The nanobody covered the C-terminal helix of a restriction endonuclease from Pseudomonadota, together with neighbouring loops. All structures and outcomes below reflect a computer's prediction of the interface rather than a laboratory result.

Target sequence: MKESGTLTKSVTEWLNKTGFPLEMEAAAAFREAGFDVRQSATFADPQADKGREIDVLAQDPDWIGILDISFVVECKSAQKPWVVFMSDDVLKTSNRLDAFGVKSGVARAVLAKRISMGIQRELPLLAAYIQRPNRGGYGFRQAMGGNHDEAFGAAIAALKACHGVSQDRGEGKLPRLAFAFPIIVVDSPIFECERNLEGELVLTEVQKSEFLFSAHIPSQVGCCIRVVRREYLSEVARESKELADALRNNLARDESKILAEAL

Starting nanobody: QVQLVETGGGLVQAGGSLRLSCATSGFDFSKSVAGWYRQAPGKERELVASITYYGITDYADSVKGRFTISRDNAKNTISLEMNSLKPDDTAVYYCNILDLLRRRKRNWGQGTQVTVSS

Modelled complex:
Amino acid sequence: MKESGTLTKSVTEWLNKTGFPLEMEAAAAFREAGFDVRQSATFADPQADKGREIDVLAQDPDWIGILDISFVVECKSAQKPWVVFMSDDVLKTSNRLDAFGVKSGVARAVLAKRISMGIQRELPLLAAYIQRPNRGGYGFRQAMGGNHDEAFGAAIAALKACHGVSQDRGEGKLPRLAFAFPIIVVDSPIFECERNLEGELVLTEVQKSEFLFSAHIPSQVGCCIRVVRREYLSEVARESKELADALRNNLARDESKILAEAL
Amino acid sequence: QVQLVETGGGLVQAGGSLRLSCATSGFDFSKSVAGWYRQAPGKERELVASITYYGITDYADSVKGRFTISRDNAKNTISLEMNSLKPDDTAVYYCNILDLLRRRKRNWGQGTQVTVSS
Repeated sequence: MKESGTLTKSVTEWLNKTGFPLEMEAAAAFREAGFDVRQSATFADPQADKGREIDVLAQDPDWIGILDISFVVECKSAQKPWVVFMSDDVLKTSNRLDAFGVKSGVARAVLAKRISMGIQRELPLLAAYIQRPNRGGYGFRQAMGGNHDEAFGAAIAALKACHGVSQDRGEGKLPRLAFAFPIIVVDSPIFECERNLEGELVLTEVQKSEFLFSAHIPSQVGCCIRVVRREYLSEVARESKELADALRNNLARDESKILAEAL
Repeated sequence: QVQLVETGGGLVQAGGSLRLSCATSGFDFSKSVAGWYRQAPGKERELVASITYYGITDYADSVKGRFTISRDNAKNTISLEMNSLKPDDTAVYYCNILDLLRRRKRNWGQGTQVTVSS
């Protein structure tokens, strides 16, 4: 007559059909790496009539400074695999500072100035992140998807959320050195696709990839988006913390100078 | 109520040293950016040194290498060690704070007079 164990089993089976287990795992990985994490956060986007939900928002702890570093994690729980379309020249003509991540106008101006003065000298910890190879993904698709493009939906959602959390403040307020980096986490296989010299399609299964994505929001916003398997979650969270630490190190004096000017 | 109280000024001969102190109360000092300003007669008030909550310092060119700013969050104090003083350093010295929790600059104190004789 007692059904508590049966009810627990039924609710667990229901949960495993949803995206929540993947979101919970992603949140745990980023908390373990040292981020403050909010799950299912909602942000207003001035360009949309509705609030936008973020599956996992990981923020580097520093709620009193102006250097705001966020990782927006979109989780896609699906049976079907994913394909990243690769080319050797994706970043050849792209703005590498924009490809690096979504950022506030003040953050962009600070980085652009330091880069113009010599990136290896001025930004030694960030140089490899910004001067990445030309090779990358130019497209992201779910294989054998129906009429609904889950890959585009994930990419646009992640990019819009990054834009929303990294906006400048209004006139008369302390400026923000804000950065937001989009990540898509999947629990089905990821393939990289390219043509070899003989013109044949080559698919390589990977645990992680990266693709350049742009959208009009309402101005042009674009950056590289990481896509990773769930099994890579602990590593991407640690890599994210390393990037946050590099940002804080390389921009500490810029932050201090802006704060001193507001003093 | 927020208070900033500057002490340690005085008369000193050129080449001498002074140490200024600023006692703060009434807010969370550990969540602040602090600075020392000076104002000479007939001049505008100028920032001479600043220190962030991380402990990163910045100095006006005219005092680099001679002045050292420091903070003690346990005692809620800011200090300015002034060495190799010059007559041009003669001014009223003020501390001030950018309160990062409140996102605002605090009111000035009365300051402390530093006079450097030839």

Residues are numbered sequentially along each chain, not by an antibody scheme. All mutations were in the binder, and the partners they contacted belong to the target.

The first candidate changed tyrosine 54 to arginine in CDR2 and lysine 105 to aspartate in CDR3. Tyr54 had grazed target Glu255, while Lys105 had packed on the terminal Leu263 and hydrogen-bonded to its backbone. Predicted binding strength grew, and both mutations were kept. Arg54 formed salt bridges with Asp62 and Glu255, despite lying near target Arg248. Asp105 made no lasting contact, but binder Arg106 took over at Leu263. The new charge pairing plausibly helped, though it was not tested alone.

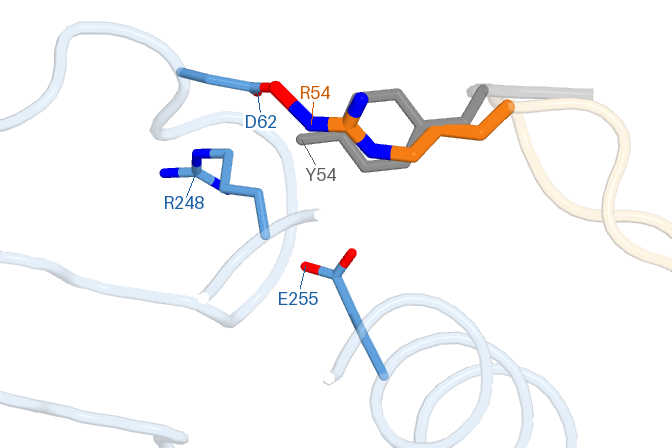
Tyrosine 54 to arginine beside target Asp62, Arg248 and Glu255, with the old side chain gray, the new one orange and target residues blue. Here and below, any dashes link polar atoms that lie close in one sampled model; the text counts only contacts that most of the models share.

Next came isoleucine 56 to proline and arginine 106 to isoleucine. Ile56 had rested on Ala252, Arg253 and Ser256, and Arg106 had bonded to the backbone of Ala262 and Leu263. The best design so far remained the better predicted binder. Pro56 retained only Ser256, Ile106 disengaged, and binder Thr57 lost its backbone bond to Arg253. Losses at either site could account for this.

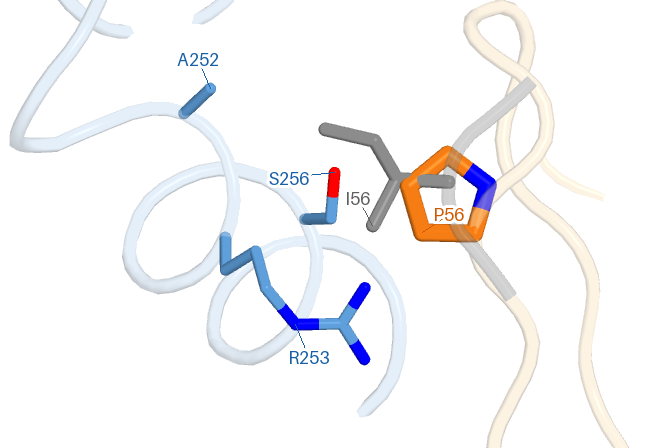
Isoleucine 56 to proline, with target Ala252, Arg253 and Ser256.

Leucine 101 to methionine was paired with arginine 103 to methionine, both in CDR3. Leu101 had brushed Ile64, while Arg103 had bonded to the Gly65 backbone and packed on Leu174. Together, the mutations loosened modelled binding. Met101 had no stable partner, and Met103 kept only the packing, so the missing hydrogen bond may have mattered.

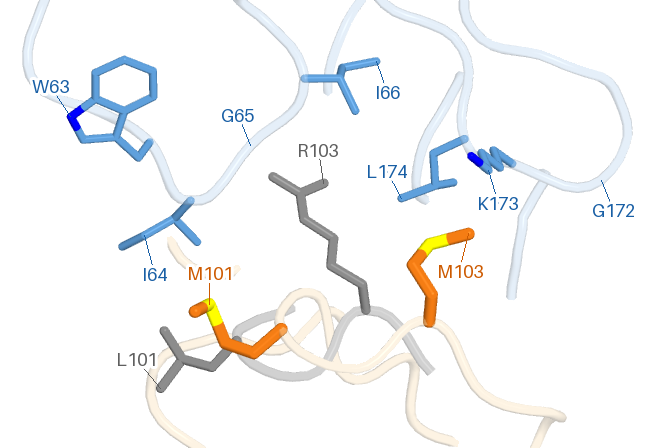
Methionines at 101 and 103 near target Ile64, Gly65 and Leu174.

Another candidate changed threonine 52 to aspartate, at a CDR2 position that packed on Ser256. Predicted affinity turned out higher, and the mutation was carried forward. Asp52 added a hydrogen bond to Ser256, a natural partner for a carboxylate. Binder Arg54 also bonded to the Ala252 backbone and left both Asp62 and Arg248. The new bonds and reduced repulsion probably outweighed the lost salt bridge.

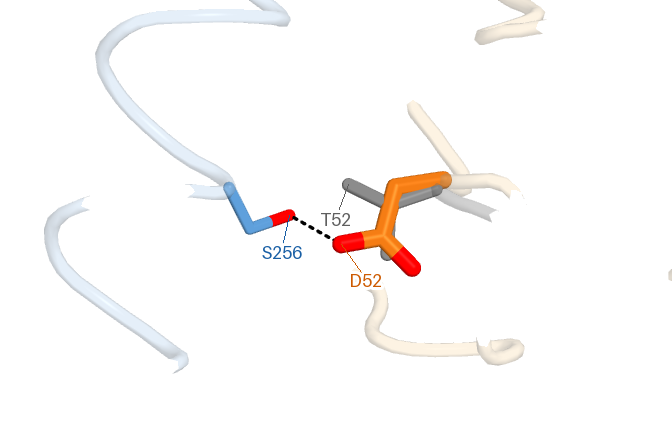
Threonine 52 to aspartate, with target Ser256.

Valine 33 to leucine, in CDR1, accompanied arginine 54 to tyrosine. Val33 had packed on Leu259 and Leu263, and Arg54 had held Ala252 and Glu255. The predicted hold on the target became far looser. No reliable binding position emerged, leaving crowding at 33 and lost charge at 54 as possible causes.

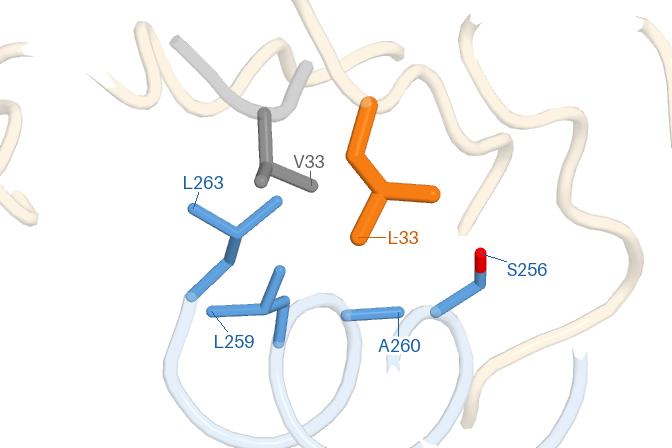
Valine 33 to leucine among target Ser256, Leu259, Ala260 and Leu263.

Arginine 54 to leucine altered the same partner of Glu255, alongside isoleucine 97 to aspartate in CDR3, where Ile97 had skimmed Leu263. Computed binding strength shrank sharply. The binder could not be placed with confidence. Leucine cannot form a salt bridge, and a charge at 97 may also have been unwelcome.

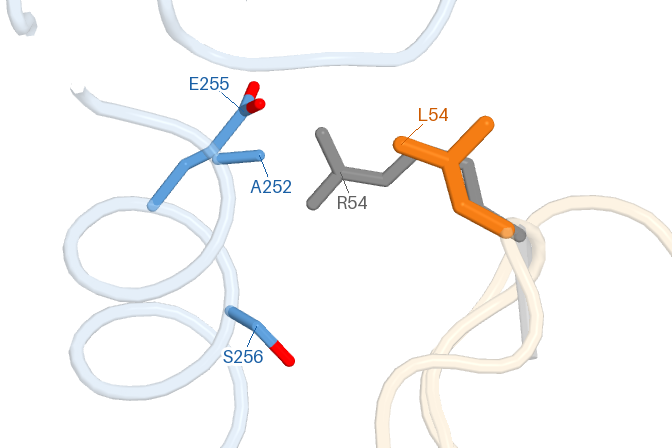
Arginine 54 to leucine, overlaid on the earlier design's pose, with target Ala252, Glu255 and Ser256.

One candidate combined aspartate 52 to histidine, leucine 100 to tyrosine and arginine 106 to lysine. The old residues had engaged Ser256, Leu259 and Leu263, respectively. The best design so far was predicted to bind far better. The variant shifted: His52 met Ala252 and Glu255, Tyr100 reached the Ile64 loop, Arg169 and Leu174, and Lys106 disengaged. Binder Val33 and framework Tyr37 both lost Leu263, suggesting that the larger rings displaced the nanobody.

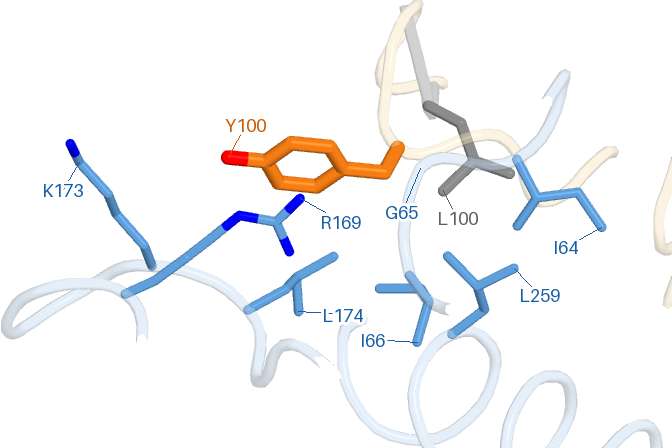
Leucine 100 to tyrosine, with target Ile64, Gly65, Ile66, Arg169, Leu174 and Leu259.

Valine 33 to asparagine, tyrosine 53 to glutamine and arginine 104 to asparagine were made together. Val33 had covered Leu259 and Leu263, Tyr53 had packed on Ile64, and Arg104 had bonded to the Gly172 backbone. These mutations greatly loosened predicted binding. The arrangement of the complex was uncertain, but polar amides probably suited the hydrophobic partners of 33 and 53 poorly.

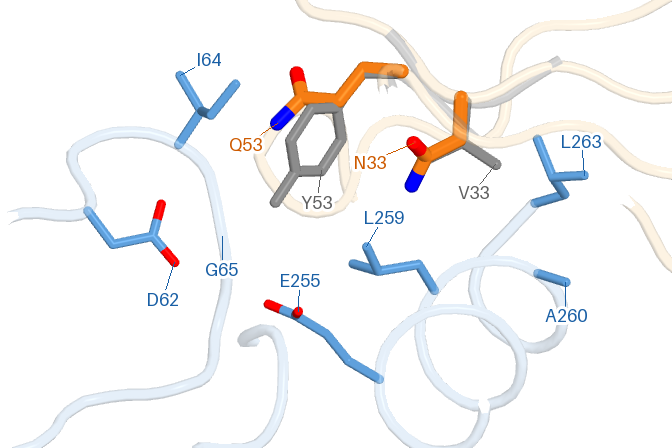
Asparagine 33 and glutamine 53, overlaid on the earlier design's pose, near target Ile64, Leu259 and Leu263.

Leucine 100 to valine and leucine 101 to proline altered residues lying against Leu259 and Trp63, respectively. Modelled affinity was essentially unchanged, and neither was kept. Val100 packed on Trp63, Ile64 and Leu259, and Pro101 still met Trp63. Smaller nonpolar side chains apparently sufficed.

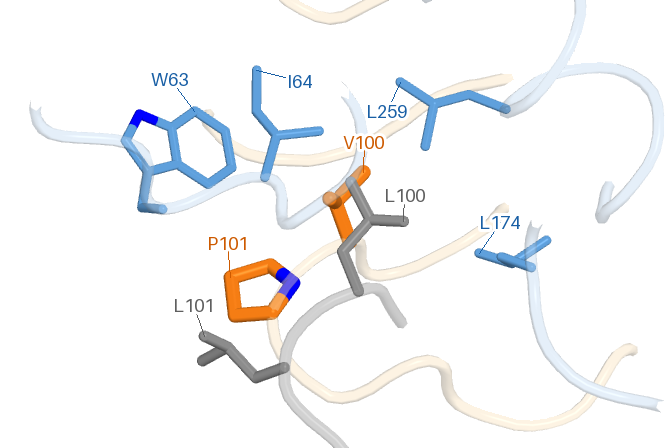
Valine 100 and proline 101, with target Trp63, Ile64, Leu174 and Leu259.

Lysine 31 to glutamate reversed a CDR1 charge that had lain against Trp63 and Ile64. The computed hold on the target was looser. Glu31 kept only Ile64, perhaps because lysine's longer, positive side chain better suits a tryptophan ring.

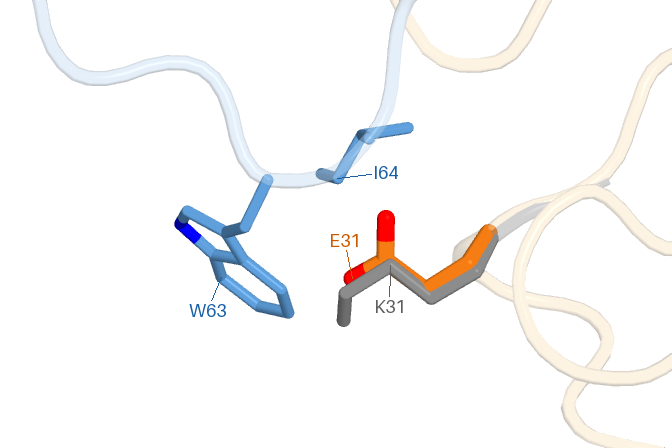
Lysine 31 to glutamate, with target Trp63 and Ile64.

Arginine 54 to serine was tested alone, at the position bonded to Ala252 and Glu255. Predicted binding strength shrank. Ser54 made no steady contact, and new contacts from binder Tyr53 to Gly65, Glu255 and Leu259 did not compensate. Arginine's reach and charge therefore appeared valuable.

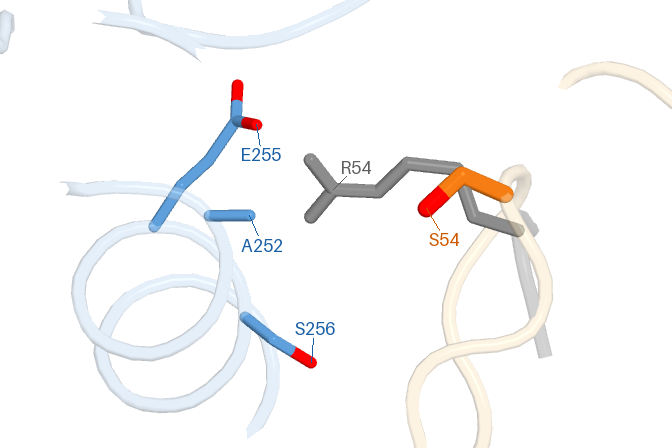
Arginine 54 to serine, with target Ala252, Glu255 and Ser256.

Serine 50 to proline, in CDR2, came with leucine 100 to phenylalanine. Ser50 had lightly touched Ala260 and Leu263, and Leu100 had packed on Leu259. The best design so far remained much the better predicted binder. The variant had no dependable placement. Proline may have distorted its strand, or the ring at 100 may have been too bulky.

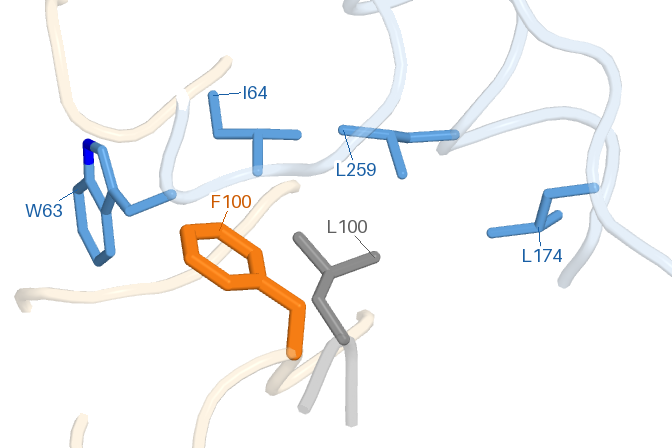
Leucine 100 to phenylalanine, with target Trp63, Ile64, Leu174 and Leu259.

A CDR2 candidate carried serine 50 to valine, arginine 54 to threonine and aspartate 58 to methionine. Ser50 had bordered Ala260 and Leu263, Arg54 had paired with Glu255, and Asp58 had grazed Lys257. The mutations severely weakened modelled binding. No trustworthy complex resulted. The drop exceeded that with Ser54 alone, so removing arginine was probably only part of the cause.

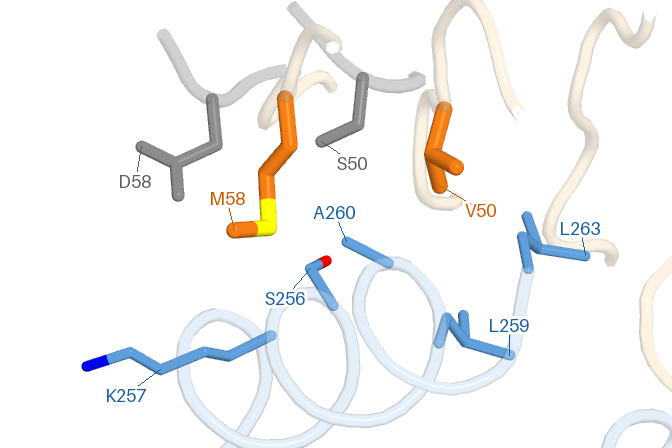
Valine 50 and methionine 58 near target Lys257, Ala260 and Leu263.

Isoleucine 56 to aspartate and aspartate 58 to tryptophan changed the residue covering Ala252, Arg253 and Ser256 and the one beside Lys257. Expected affinity turned out far lower. The binder's position was unresolved, although lost nonpolar packing and a large ring at 58 were both plausible causes.

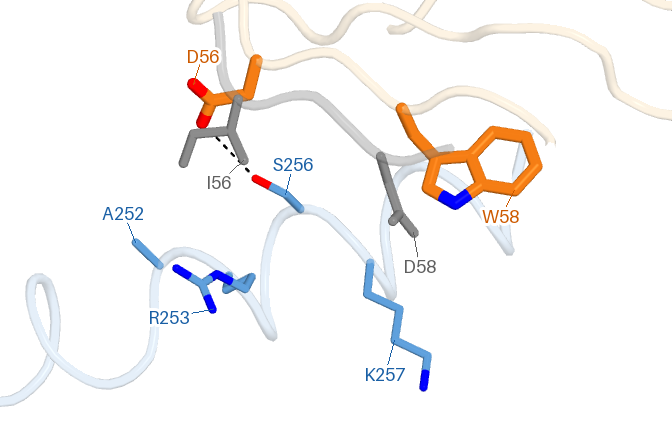
Aspartate 56 and tryptophan 58, with target Ala252, Arg253, Ser256 and Lys257.

Leucine 98 to isoleucine and arginine 104 to aspartate affected CDR3 contacts with Ala262 and the Gly172 backbone, respectively. The predicted hold was neither clearly tighter nor looser, and the pair was set aside. Ile98 packed on Ala262 and Leu263, while Asp104 merely brushed Lys173. The bond to Gly172 seemed dispensable.

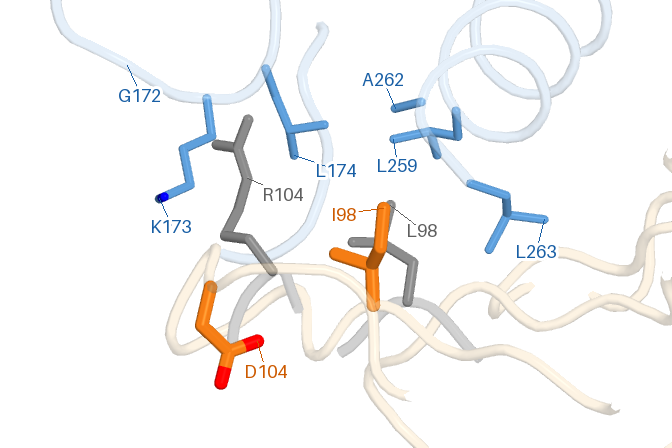
Isoleucine 98 and aspartate 104 near target Gly172, Lys173, Ala262 and Leu263.

Valine 33 to isoleucine, aspartate 58 to glutamate and leucine 101 to valine modified residues next to Leu259 and Leu263, Lys257, and Trp63, respectively. Computed binding strength persisted at about the same level, and none was retained. Ile33 added Ala260, Glu58 formed a salt bridge with Arg253, and Val101 nearly left Trp63. Gains and losses may have cancelled.

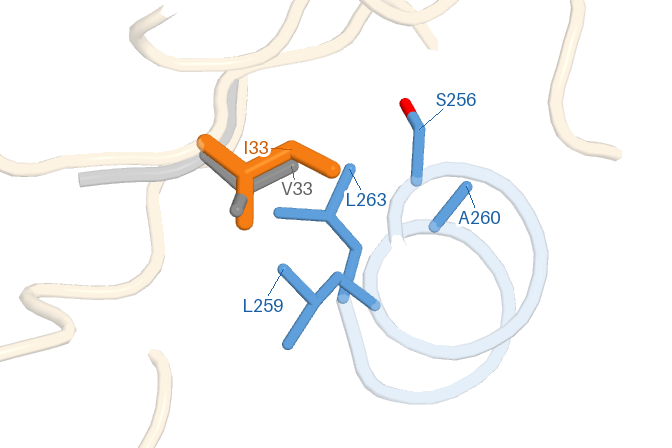
Valine 33 to isoleucine, with target Ser256, Leu259, Ala260 and Leu263.

Leucine 101 to alanine, arginine 104 to glycine and arginine 106 to lysine were then combined. The old residues had contacted Trp63, Gly172 and Leu263, respectively. The best design so far was outperformed in predicted binding, and all three were kept. Ala101 and Gly104 made little or no contact. Lys106, which had disengaged in the earlier shifted complex, packed on Leu263 and bonded to the Ala262 backbone, and binder Tyr53 gained Gly65 and Leu259. These contacts did not clearly explain the gain.

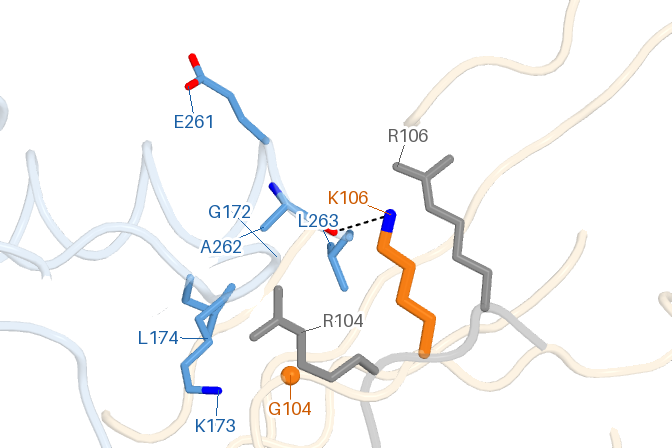
Lysine 106 and glycine 104 near target Gly172, Leu174, Ala262 and Leu263.

This candidate was the best overall, carrying Asp52, Arg54, Ala101, Gly104, Asp105 and Lys106. It was predicted to bind far better than the starting nanobody, with moderate confidence in its interface.

Final nanobody: QVQLVETGGGLVQAGGSLRLSCATSGFDFSKSVAGWYRQAPGKERELVASIDYRGITDYADSVKGRFTISRDNAKNTISLEMNSLKPDDTAVYYCNILDLARRGDKNWGQGTQVTVSS

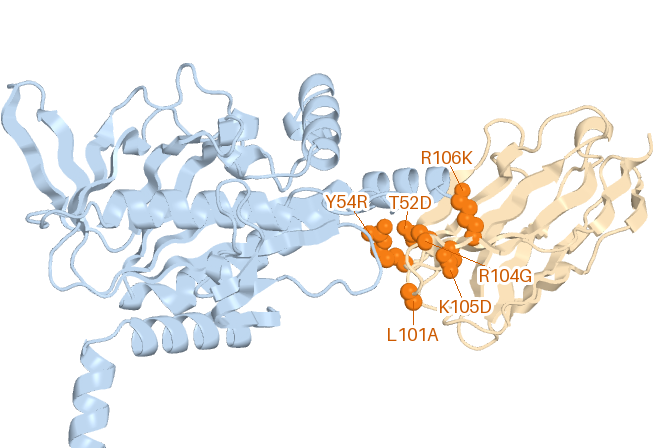
The final complex, with the target pale blue, the binder pale orange and side chains that differ from the start as orange spheres.

The predictions favored a CDR2 matched to the target's terminal helix: aspartate at 52 for Ser256, arginine at 54 for Glu255, isoleucine at 56 over Ala252 and Arg253, and an acid at 58 near Lys257. They also favored aliphatic side chains at binder positions 33, 98 and 100, with Tyr53, against target Ile64, Leu259, Ala262 and Leu263. Binder Tyr37 and a basic residue at 106 bonded to the backbone at the chain's end, while 101 and 104 could be small. The clearest changes to avoid were glutamate at 31 and loss of Arg54. Rings at 52, 58 or 100, prolines in CDR2, leucine or asparagine at 33, and methionine at 103 were also disfavored, though only in combination with other mutations.